Side-chain substitutions in an antibody Fv modelled against a Sulfuricurvum protein

A surface that mixes acidic, basic and nonpolar side chains asks a binder to pair opposite charges and cover hydrophobic atoms within the same small area. The site considered here, on a dinitrogenase iron-molybdenum cofactor biosynthesis domain-containing protein from Sulfuricurvum, spreads such a mixture over two strands, their connecting loop and a helix. All structures and binding effects described here are computed, not measured.

Target sequence: MIAIPIESPEGAPMSSKLFGNAKYFALYDPATDRHTLVSNEGCGNGIKTAAFLLERGATSALYGFLGDGPFHTMIRGGMKVFWLGRKTMRLQEAIRCALKGQLVEVTPDNASLYLDPGTDAGACTCGCSHD

Starting Fv: VH: QVQLVQSGAEVKKPGASVKVSCKASGYTFTDHRINWMRQAPGQGLEWMGWIRPDTEYTTYADKFQGRVTFTLDTSISTAYMELSRLRSDDTAVYYCARAYRSGDREISYIDIWGQGTLVTVSS VL: DVVMTQSPLSLPVTLGQPASISCRSSQSLLDSGGDNFLHWYLQKPGQSPQLLIYLASNRYSGVPDRFSGSGSGTDFTLKISRVEAEDVGVYYCMQGLQLPQTFGQGTKLEIK

Predicted complex (target, then binder):
């Protein structure tokens, strides 16, 4: 499943720039071509958000802004991470971009170019392991 | 008027391949999935999988994985199904069908079927 | 795979009389959003299937109001309030929740 942060579950959902502070995620399954809208049980903490997505069976995540902590949590959990860019878009457009392979995959090798340390994504920058 | 028009009947020998075309008209081709089903003589319907035309993403039923390929030519609003290593029990009418998708909603249902293509596999 | 069981398999009906077809699934077809992914099709003699009812109870555009669908979870029913000659054919239920998508065996409706 592909995890996509969203602003609101209502109407035609838009992607969110937030990760750890995103209140909702869409969990999209390419095989069934369906998604579920879920409340972020780790909201307020990027590392807990990443753990929540892993627990829900996400195999990849899209993001607008993402800190080091949640990134490394997802990578250690075997998830792939893709950069959605700095703009919000319709959920269906984000799905289309992901399925067409048009998004930058963020790996440890290129993370310094795409991550946002110390953002509202809840990244730990000073020895915190719980945030 | 929404319409799916399939290619004509085929006769094949065991071990060969067949490629069935499905031309769509009357709607925006990339908005809705194309499903493939088959119906053996005197039997019920069997789902083979689908393709999402806007992304070309495919989902195959496990039974057909490795033998079936779905492709598209969006410039002519046409979907294709190729089934390889044919056996006599692949003799069936093959259908393409549109799965209507309601905008950004997560509901979909097969609503329009092609006329069917008889594929006969015999020695 | 989700097994779809239709009853009856053969349904002779007098013109103008009601008809009822049952469909039972081996697993619930109710998704987390509250929709039942159960659809009904009619295949008239020599024709491809055509959609009658989607998501258990919604009549497809152009389908006469004598057709209605009901049920939830694992048990579903298609009803025809007054059978007409053009209703002859094989009726299939189909589930779209689980992969592979699966069909019932069919119910052949005939006029007595």
């Amino acid at each position: 499943m592909i995890a996509i942060p969203i602003e609101s579950p209502e109407g035609a959902p838009m992607s969110s720039k937030l990760f750890g502070n995103a209140k909702y995620f869409a969990l999209y399954d390419p095989a069934t071509d369906r998604h579920t809208l879920v409340s972020n049980e780790g909201c307020g903490n990027g590392i807990k958000t990443a753990a929540f997505l892993l627990e829900r069976g996400a195999t990849s995540a899209l993001y607008g802004f993402l800190g080091d902590g949640p990134f490394h949590t997802m990578i250690r959990g075997g998830m792939k991470v893709f950069w959605l860019g700095r703009k919000t878009m319709r959920l269906q457009e984000a799905i289309r971009c992901a399925l067409k392979g048009q998004l930058v995959e963020v790996t440890p090798d290129n993370a310094s170019l795409y991550l946002d340390p110390g953002t509202d994504a809840g990244a730990c920058t000073c020895g915190c392991s719980h945030d | 008027q929404v319409q799916l028009v399939q290619s004509g009947a085929e006769v094949k020998k065991p071990g060969a391949s067949v490629k069935v075309s499905c031309k769509a008209s009357g709607y925006t081709f990339t908005d809705h999935r194309i499903n493939w089903m088959r119906q053996a003589p005197g039997q019920g319907l069997e789902w083979m999988g689908w393709i999402r035309p806007d992304t070309e993403y495919t989902t195959y039923a496990d039974k057909f994985q490795g033998r079936v390929t779905f492709t598209l030519d969006t410039s002519i609003s046409t979907a294709y199904m190729e089934l390889s290593r044919l056996r006599s029990d692949d003799t069936a009418v093959y259908y393409c069908a549109r799965a209507y998708r309601s905008g950004d909603r997560e509901i979909s249902y097969i609503d329009i079927w092609g006329q069917g293509t008889l594929v006969t596999v015999s020695s | 795979d989700v097994v779809m069981t239709q009853s009856p398999l053969s349904l002779p009906v007098t013109l103008g009389q009601p008809a009822s077809i049952s469909c039972r699934s081996s697993q619930s077809l109710l998704d987390s959003g509250g929709d039942n992914f159960l659809h009904w099709y009619l295949q008239k003699p020599g024709q491809s299937p055509q959609l009658l009812i989607y998501l258990a109870s919604n009549r497809y555009s152009g389908v006469p109001d004598r057709f209605s669908g009901s049920g939830s979870g694992t048990d579903f029913t298609l009803k025809i309030s007054r059978v007409e000659a053009e209703d002859v054919g094989v009726y299939y239920c189909m589930q779209g929740l689980q992969l592979p998508q699966t069909f019932g065996q069919g119910t052949k409706l005939e006029i007595k």

Numbering is sequential along each chain, not by an antibody scheme. Antibody residues are marked heavy or light, and all others belong to the target. Each variant is made from, and compared with, the baseline, meaning the best design up to that point.

Heavy R33H, in CDR-H1, is predicted to bind more tightly than the starting design. The arginine forms a salt bridge with target D33, on a strand, whereas histidine makes a hydrogen bond to it. Heavy W50 gains contact with D33 and a hydrogen bond to the A31 backbone, and heavy E106 meets Y28, although heavy D54 loses its salt bridge to R96. The shorter side chain may let its neighbors settle closer while still giving D33 a polar partner. This variant becomes the baseline.

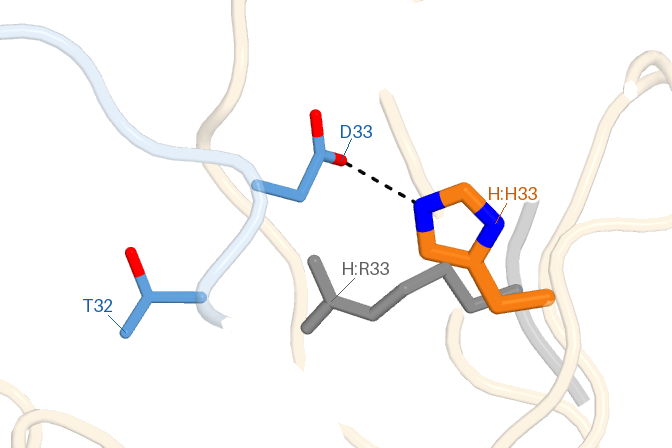
Heavy R33H beside target T32 and D33, with the old side chain in gray, the new one in orange and target residues in blue. The close-ups each come from a single predicted structure, whose polar contacts are dashed; the discussion ignores those that don't recur across predictions.

Heavy R101A, in CDR-H3, scores far below the baseline. The arginine links strand and helix through a salt bridge to D33 and a hydrogen bond to Q92. Alanine can make neither, which probably explains the loss, although the variant cannot be placed reliably on the target.

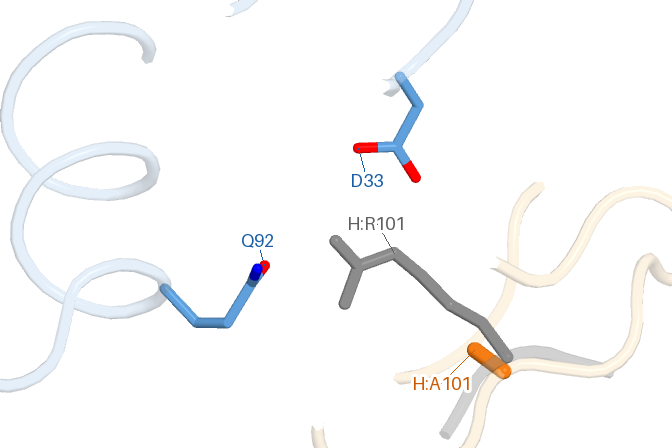
Heavy R101A laid onto the earlier design's pose, with target D33 and Q92.

With light D31P, in CDR-L1, the modelled interface deteriorates sharply. In the baseline, the aspartate lies against target R34 and pairs with its positive charge. The variant has no dependable bound structure, but proline removes the negative charge and may also distort the loop.

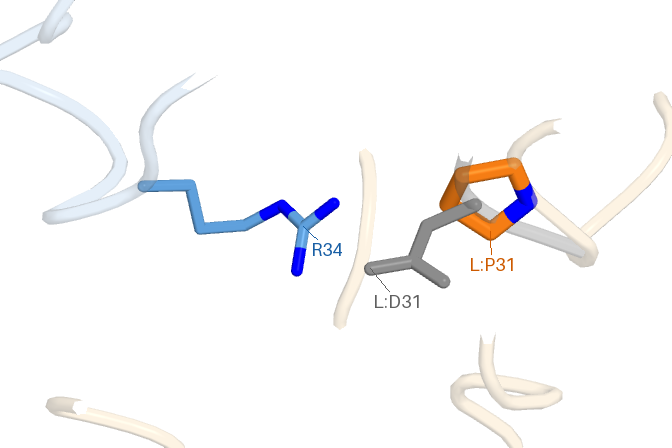
Light D31P laid onto the earlier design's pose, with target R34.

Heavy E106K, in CDR-H3, is strongly disfavored by the calculation. The glutamate rests along Y28, D33, R34 and H35, hydrogen bonding to Q92 and to both the backbone and side chain of H35. It also sits near the like charge of D33, so a reversal might seem helpful. Lysine, however, cannot accept hydrogen bonds as a carboxylate does, which plausibly outweighs any relief from repulsion. How this variant would sit on the target is uncertain.

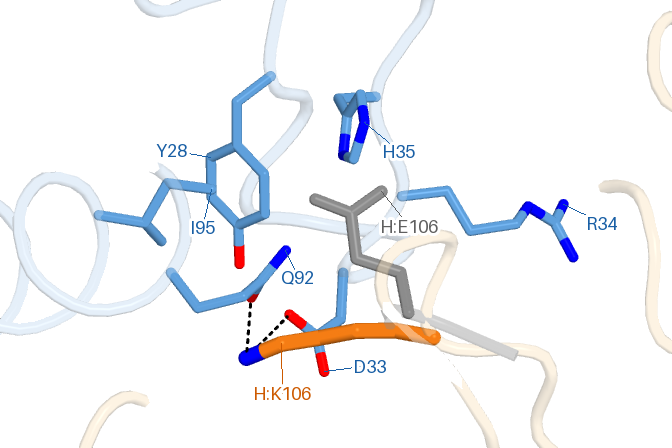
Heavy E106K among target Y28, D33, R34, H35, Q92 and I95.

Light S32E, in CDR-L1, leaves predicted binding essentially unchanged. Serine has no consistent contact with the target, and glutamate only grazes T36. The added charge appears to find no partner, and the substitution is not kept.

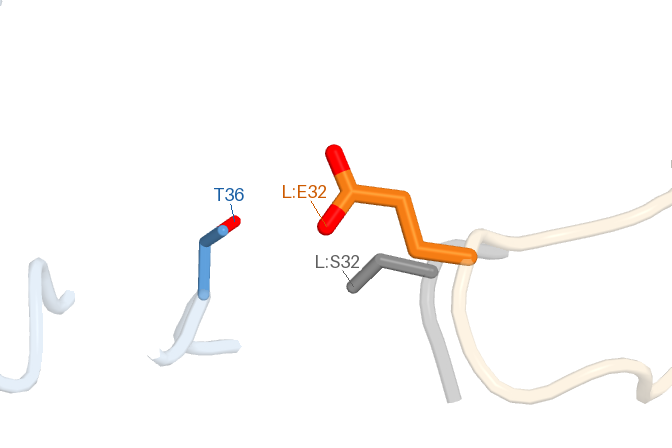
Light S32E near target T36.

Heavy G103L, in CDR-H3, is predicted to bind much more weakly. Glycine lies just within reach of Q92 and R96 on the helix, while leucine makes no lasting contact. Heavy H33 gains contact with D33, but heavy W50 loses it and heavy E106 leaves Y28. The leucine may shift the loop without contributing anything in return.

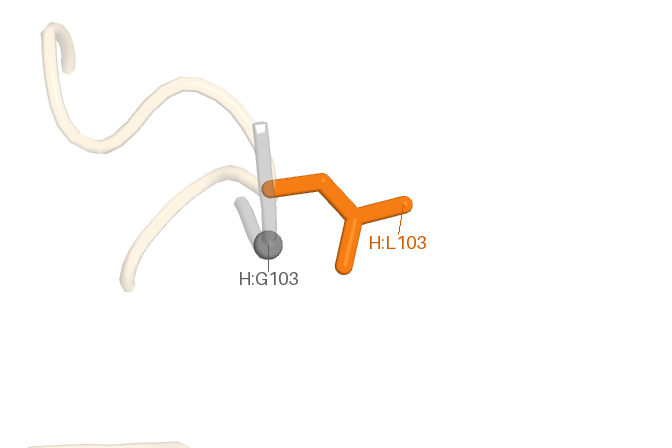
Heavy G103L, with the old binder laid onto the new pose and no target residue close enough to draw.

Light F37Q, in CDR-L1, scores far below the baseline. The phenylalanine ring lies against target R34, which glutamine scarcely reaches. Heavy E106 also loses contact with Y28 and D33, and new links from the light G96 backbone to R34 and from heavy D54 to R96 do not compensate. A flat aromatic face is a good partner for arginine, and a flexible amide seems a poor replacement.

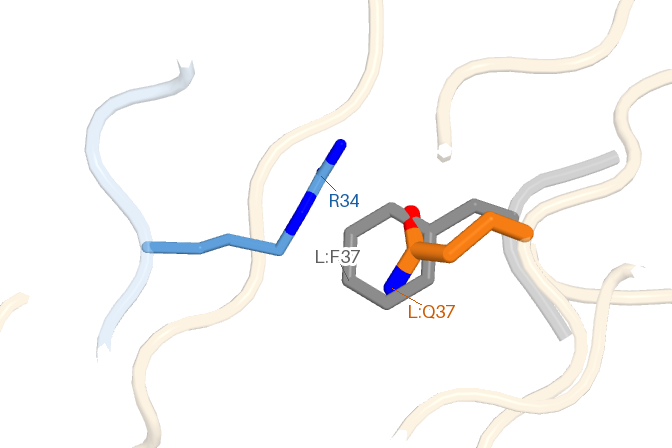
Light F37Q beside target R34.

Light F37W is predicted to bind far worse. Tryptophan preserves the contact with R34, and the light L97 backbone gains a hydrogen bond to that residue. However, heavy W50 loses its hydrogen bond to A31, and heavy E106 again leaves Y28 and D33. Aromatic character alone is apparently insufficient, and the larger ring may alter how the heavy chain is seated.

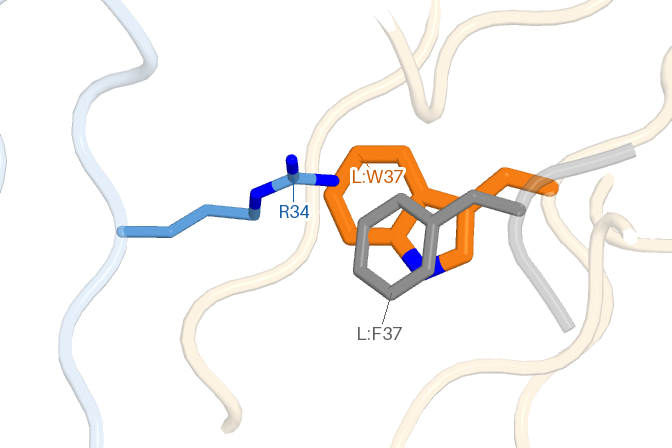
Light F37W beside target R34.

With heavy R105G, in CDR-H3, the modelled interface improves. The arginine has no stable partner on the target, while glycine brushes D33, H35 and Q92. Next to it, the heavy D104 backbone gains a hydrogen bond to Q92. Heavy E106 gives up contact with Y28 and D33 but also escapes the like charge of D33. Glycine's small size and backbone freedom probably let the loop fit more closely. This variant, which retains heavy R33H, becomes the baseline.

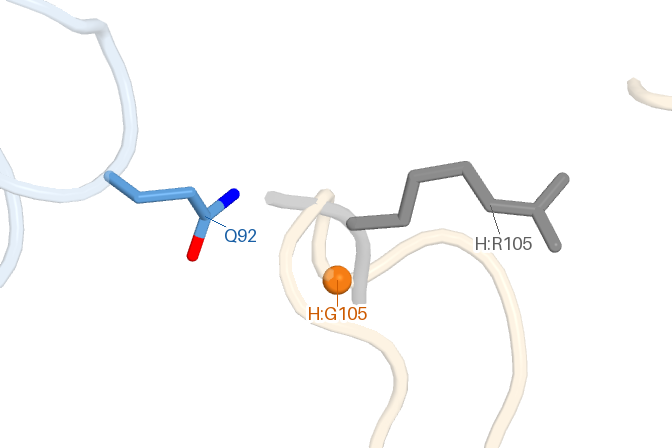
Heavy R105G near target Q92.

The calculation strongly disfavors heavy R52H, in CDR-H2. The arginine forms a salt bridge with D33, hydrogen bonds to Y28 and leans against L99, whereas histidine keeps only a glancing contact with D33. The hydrogen bond from heavy H33 to D33 and the contact of heavy T55 with R96 also disappear, although heavy D54 gains a salt bridge to K100. Histidine, shorter and mostly neutral, seems unable to span these partners.

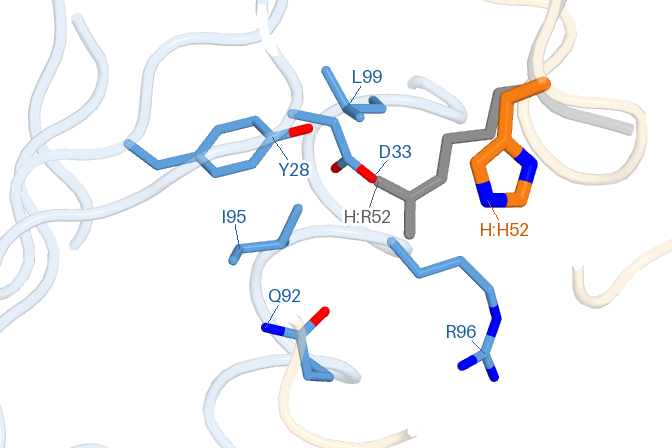
Heavy R52H among target Y28, D33, Q92, I95, R96 and L99.

Heavy T55W, in CDR-H2, is predicted to bind much more weakly. Threonine nestles against R96, L99 and K100 on the helix. No reliable bound arrangement emerges with tryptophan, which may be too bulky for the space.

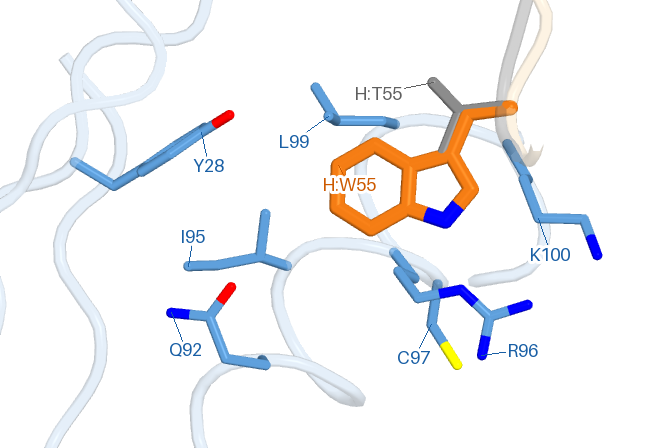
Heavy T55W laid onto the earlier design's pose, with target residues including R96, L99 and K100.

Heavy R52F scores below the baseline. Phenylalanine keeps none of the arginine's contacts with Y28, D33 and L99, while heavy T55 draws away from R96 and heavy R101 lies less closely against D33. Both replacements at this position suggest a need for arginine's reach and charge. The contacts do not explain why phenylalanine costs less than histidine.

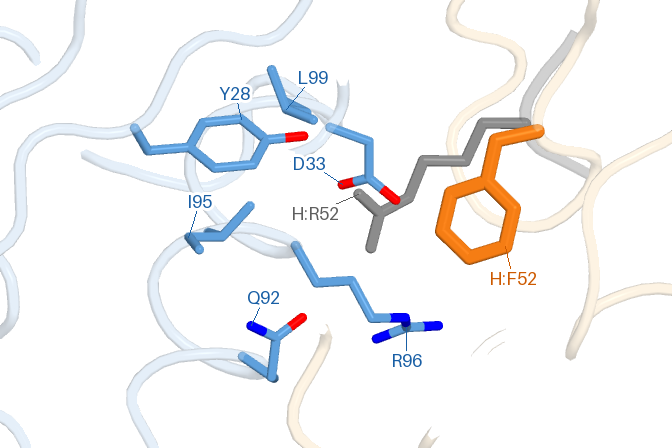
Heavy R52F among target Y28, D33, Q92, I95, R96 and L99.

Heavy G105N is predicted to bind far worse. Glycine passes close to D33, H35 and Q92, and the asparagine variant cannot be positioned with confidence. Even a modest side chain may disturb the shape that the loop adopts with glycine.

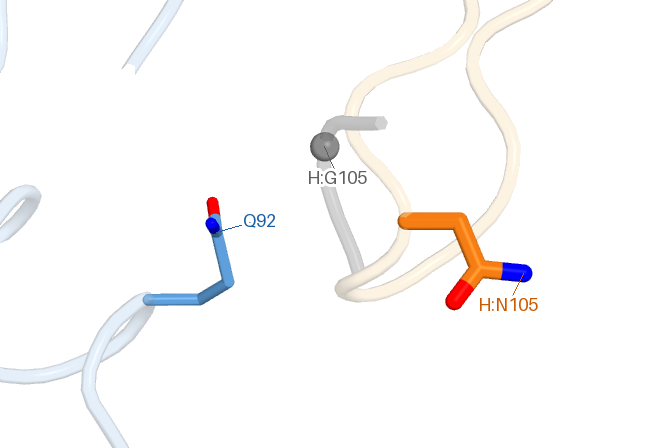
Heavy G105N laid onto the earlier design's pose, with target Q92.

Heavy G103T scores about level with the baseline and is not carried forward. Threonine, like glycine, only skims Q92. This position therefore does not seem to require glycine. A compact polar residue may fit where leucine does not, though the two substitutions are made on different baselines.

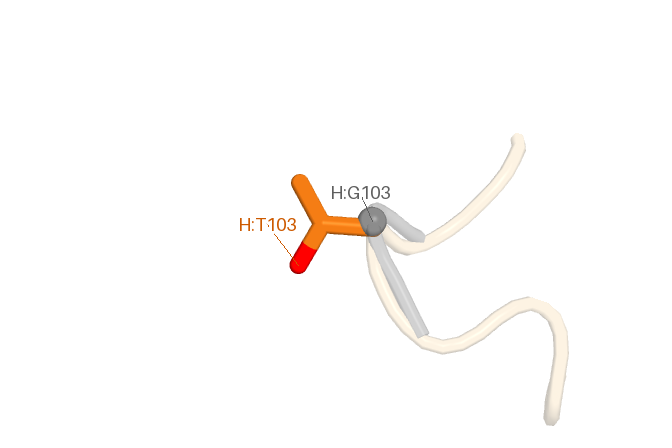
Heavy G103T, with no target residue close enough to draw.

Heavy T55L is disfavored by the calculation. Leucine keeps the threonine's contacts with R96, L99 and K100, but heavy R52 and heavy Y57 both lose theirs with L99. Taken with the tryptophan result, this suggests that extra bulk here holds the rest of CDR-H2 away from the helix.

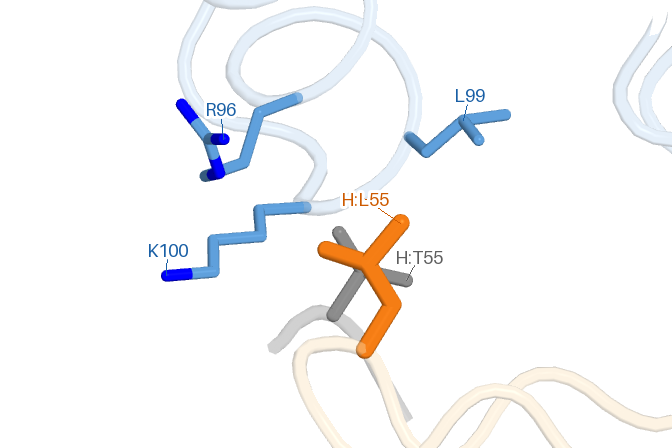
Heavy T55L beside target R96, L99 and K100.

With heavy G105Y, the modelled interface deteriorates greatly. Tyrosine trades glycine's light contacts with D33, H35 and Q92 for a marginal one with G11. Heavy D104 loses its backbone hydrogen bond to Q92 and instead meets A12 and pairs with R90, as in the starting design, while heavy E106 gains contact with H35. Since arginine, asparagine and tyrosine all score below glycine, a side chain here probably pushes the loop into a less favorable arrangement.

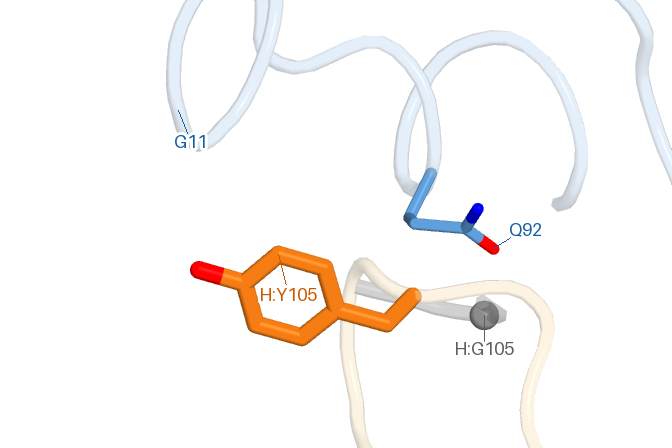
Heavy G105Y near target G11 and Q92.

Heavy Y57V, in CDR-H2, scores far below the baseline. Tyrosine covers both P30 in the target loop and L99 on the helix. Valine is also hydrophobic but is probably too short to bridge them, and the variant yields no trustworthy model of the complex.

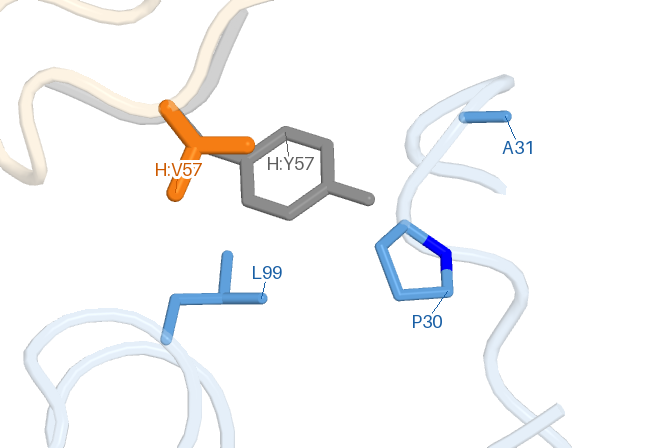
Heavy Y57V laid onto the earlier design's pose, with target P30, A31 and L99.

The highest-ranked design of the series carries heavy R33H and heavy R105G. It is predicted to bind far better than the starting Fv, and its interface is modelled with moderate confidence.

Final Fv: VH: QVQLVQSGAEVKKPGASVKVSCKASGYTFTDHHINWMRQAPGQGLEWMGWIRPDTEYTTYADKFQGRVTFTLDTSISTAYMELSRLRSDDTAVYYCARAYRSGDGEISYIDIWGQGTLVTVSS VL: DVVMTQSPLSLPVTLGQPASISCRSSQSLLDSGGDNFLHWYLQKPGQSPQLLIYLASNRYSGVPDRFSGSGSGTDFTLKISRVEAEDVGVYYCMQGLQLPQTFGQGTKLEIK

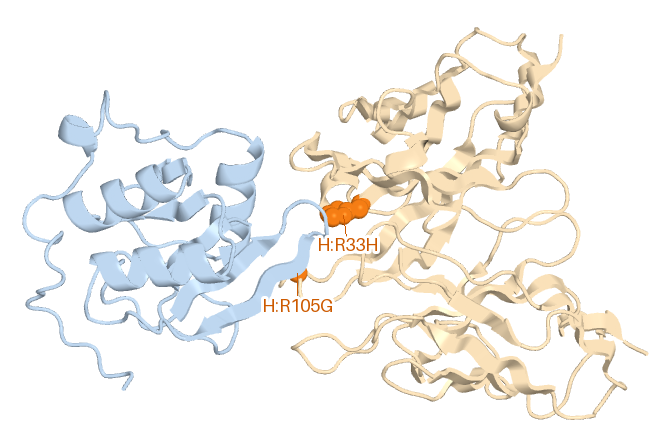
The whole final complex, with the target in pale blue, the binder in pale orange and the side chains that differ from the start as orange spheres.

Against this target, the predictions favor a binder that surrounds D33 with polar partners of suitable length. These are arginines at heavy 52 and heavy 101, which also reach Y28 and Q92 respectively, and the shorter histidine at heavy 33. Target R34 is best served by an acid at light 31 and a phenylalanine-sized ring at light 37, and H35 by a hydrogen-bonding glutamate at heavy 106. Along the helix, the calculation prefers a compact threonine at heavy 55 and a tyrosine at heavy 57 that spans P30 and L99. Heavy W50, heavy T59 and light L99 cover the loop at A31 and T32, although no variant tests them. Glycine is favored at heavy 105, apparently because it lets the CDR-H3 backbone reach Q92.

The predictions argue against removing the charges at heavy 52, heavy 101 or light 31, reversing the charge at heavy 106, or giving up the rings at heavy 57 and light 37. They also disfavor added bulk at heavy 55, heavy 105 and light 37, and leucine at heavy 103. Glutamate at light 32 and threonine at heavy 103, both at the margin of the interface, are tolerated but bring no predicted gain.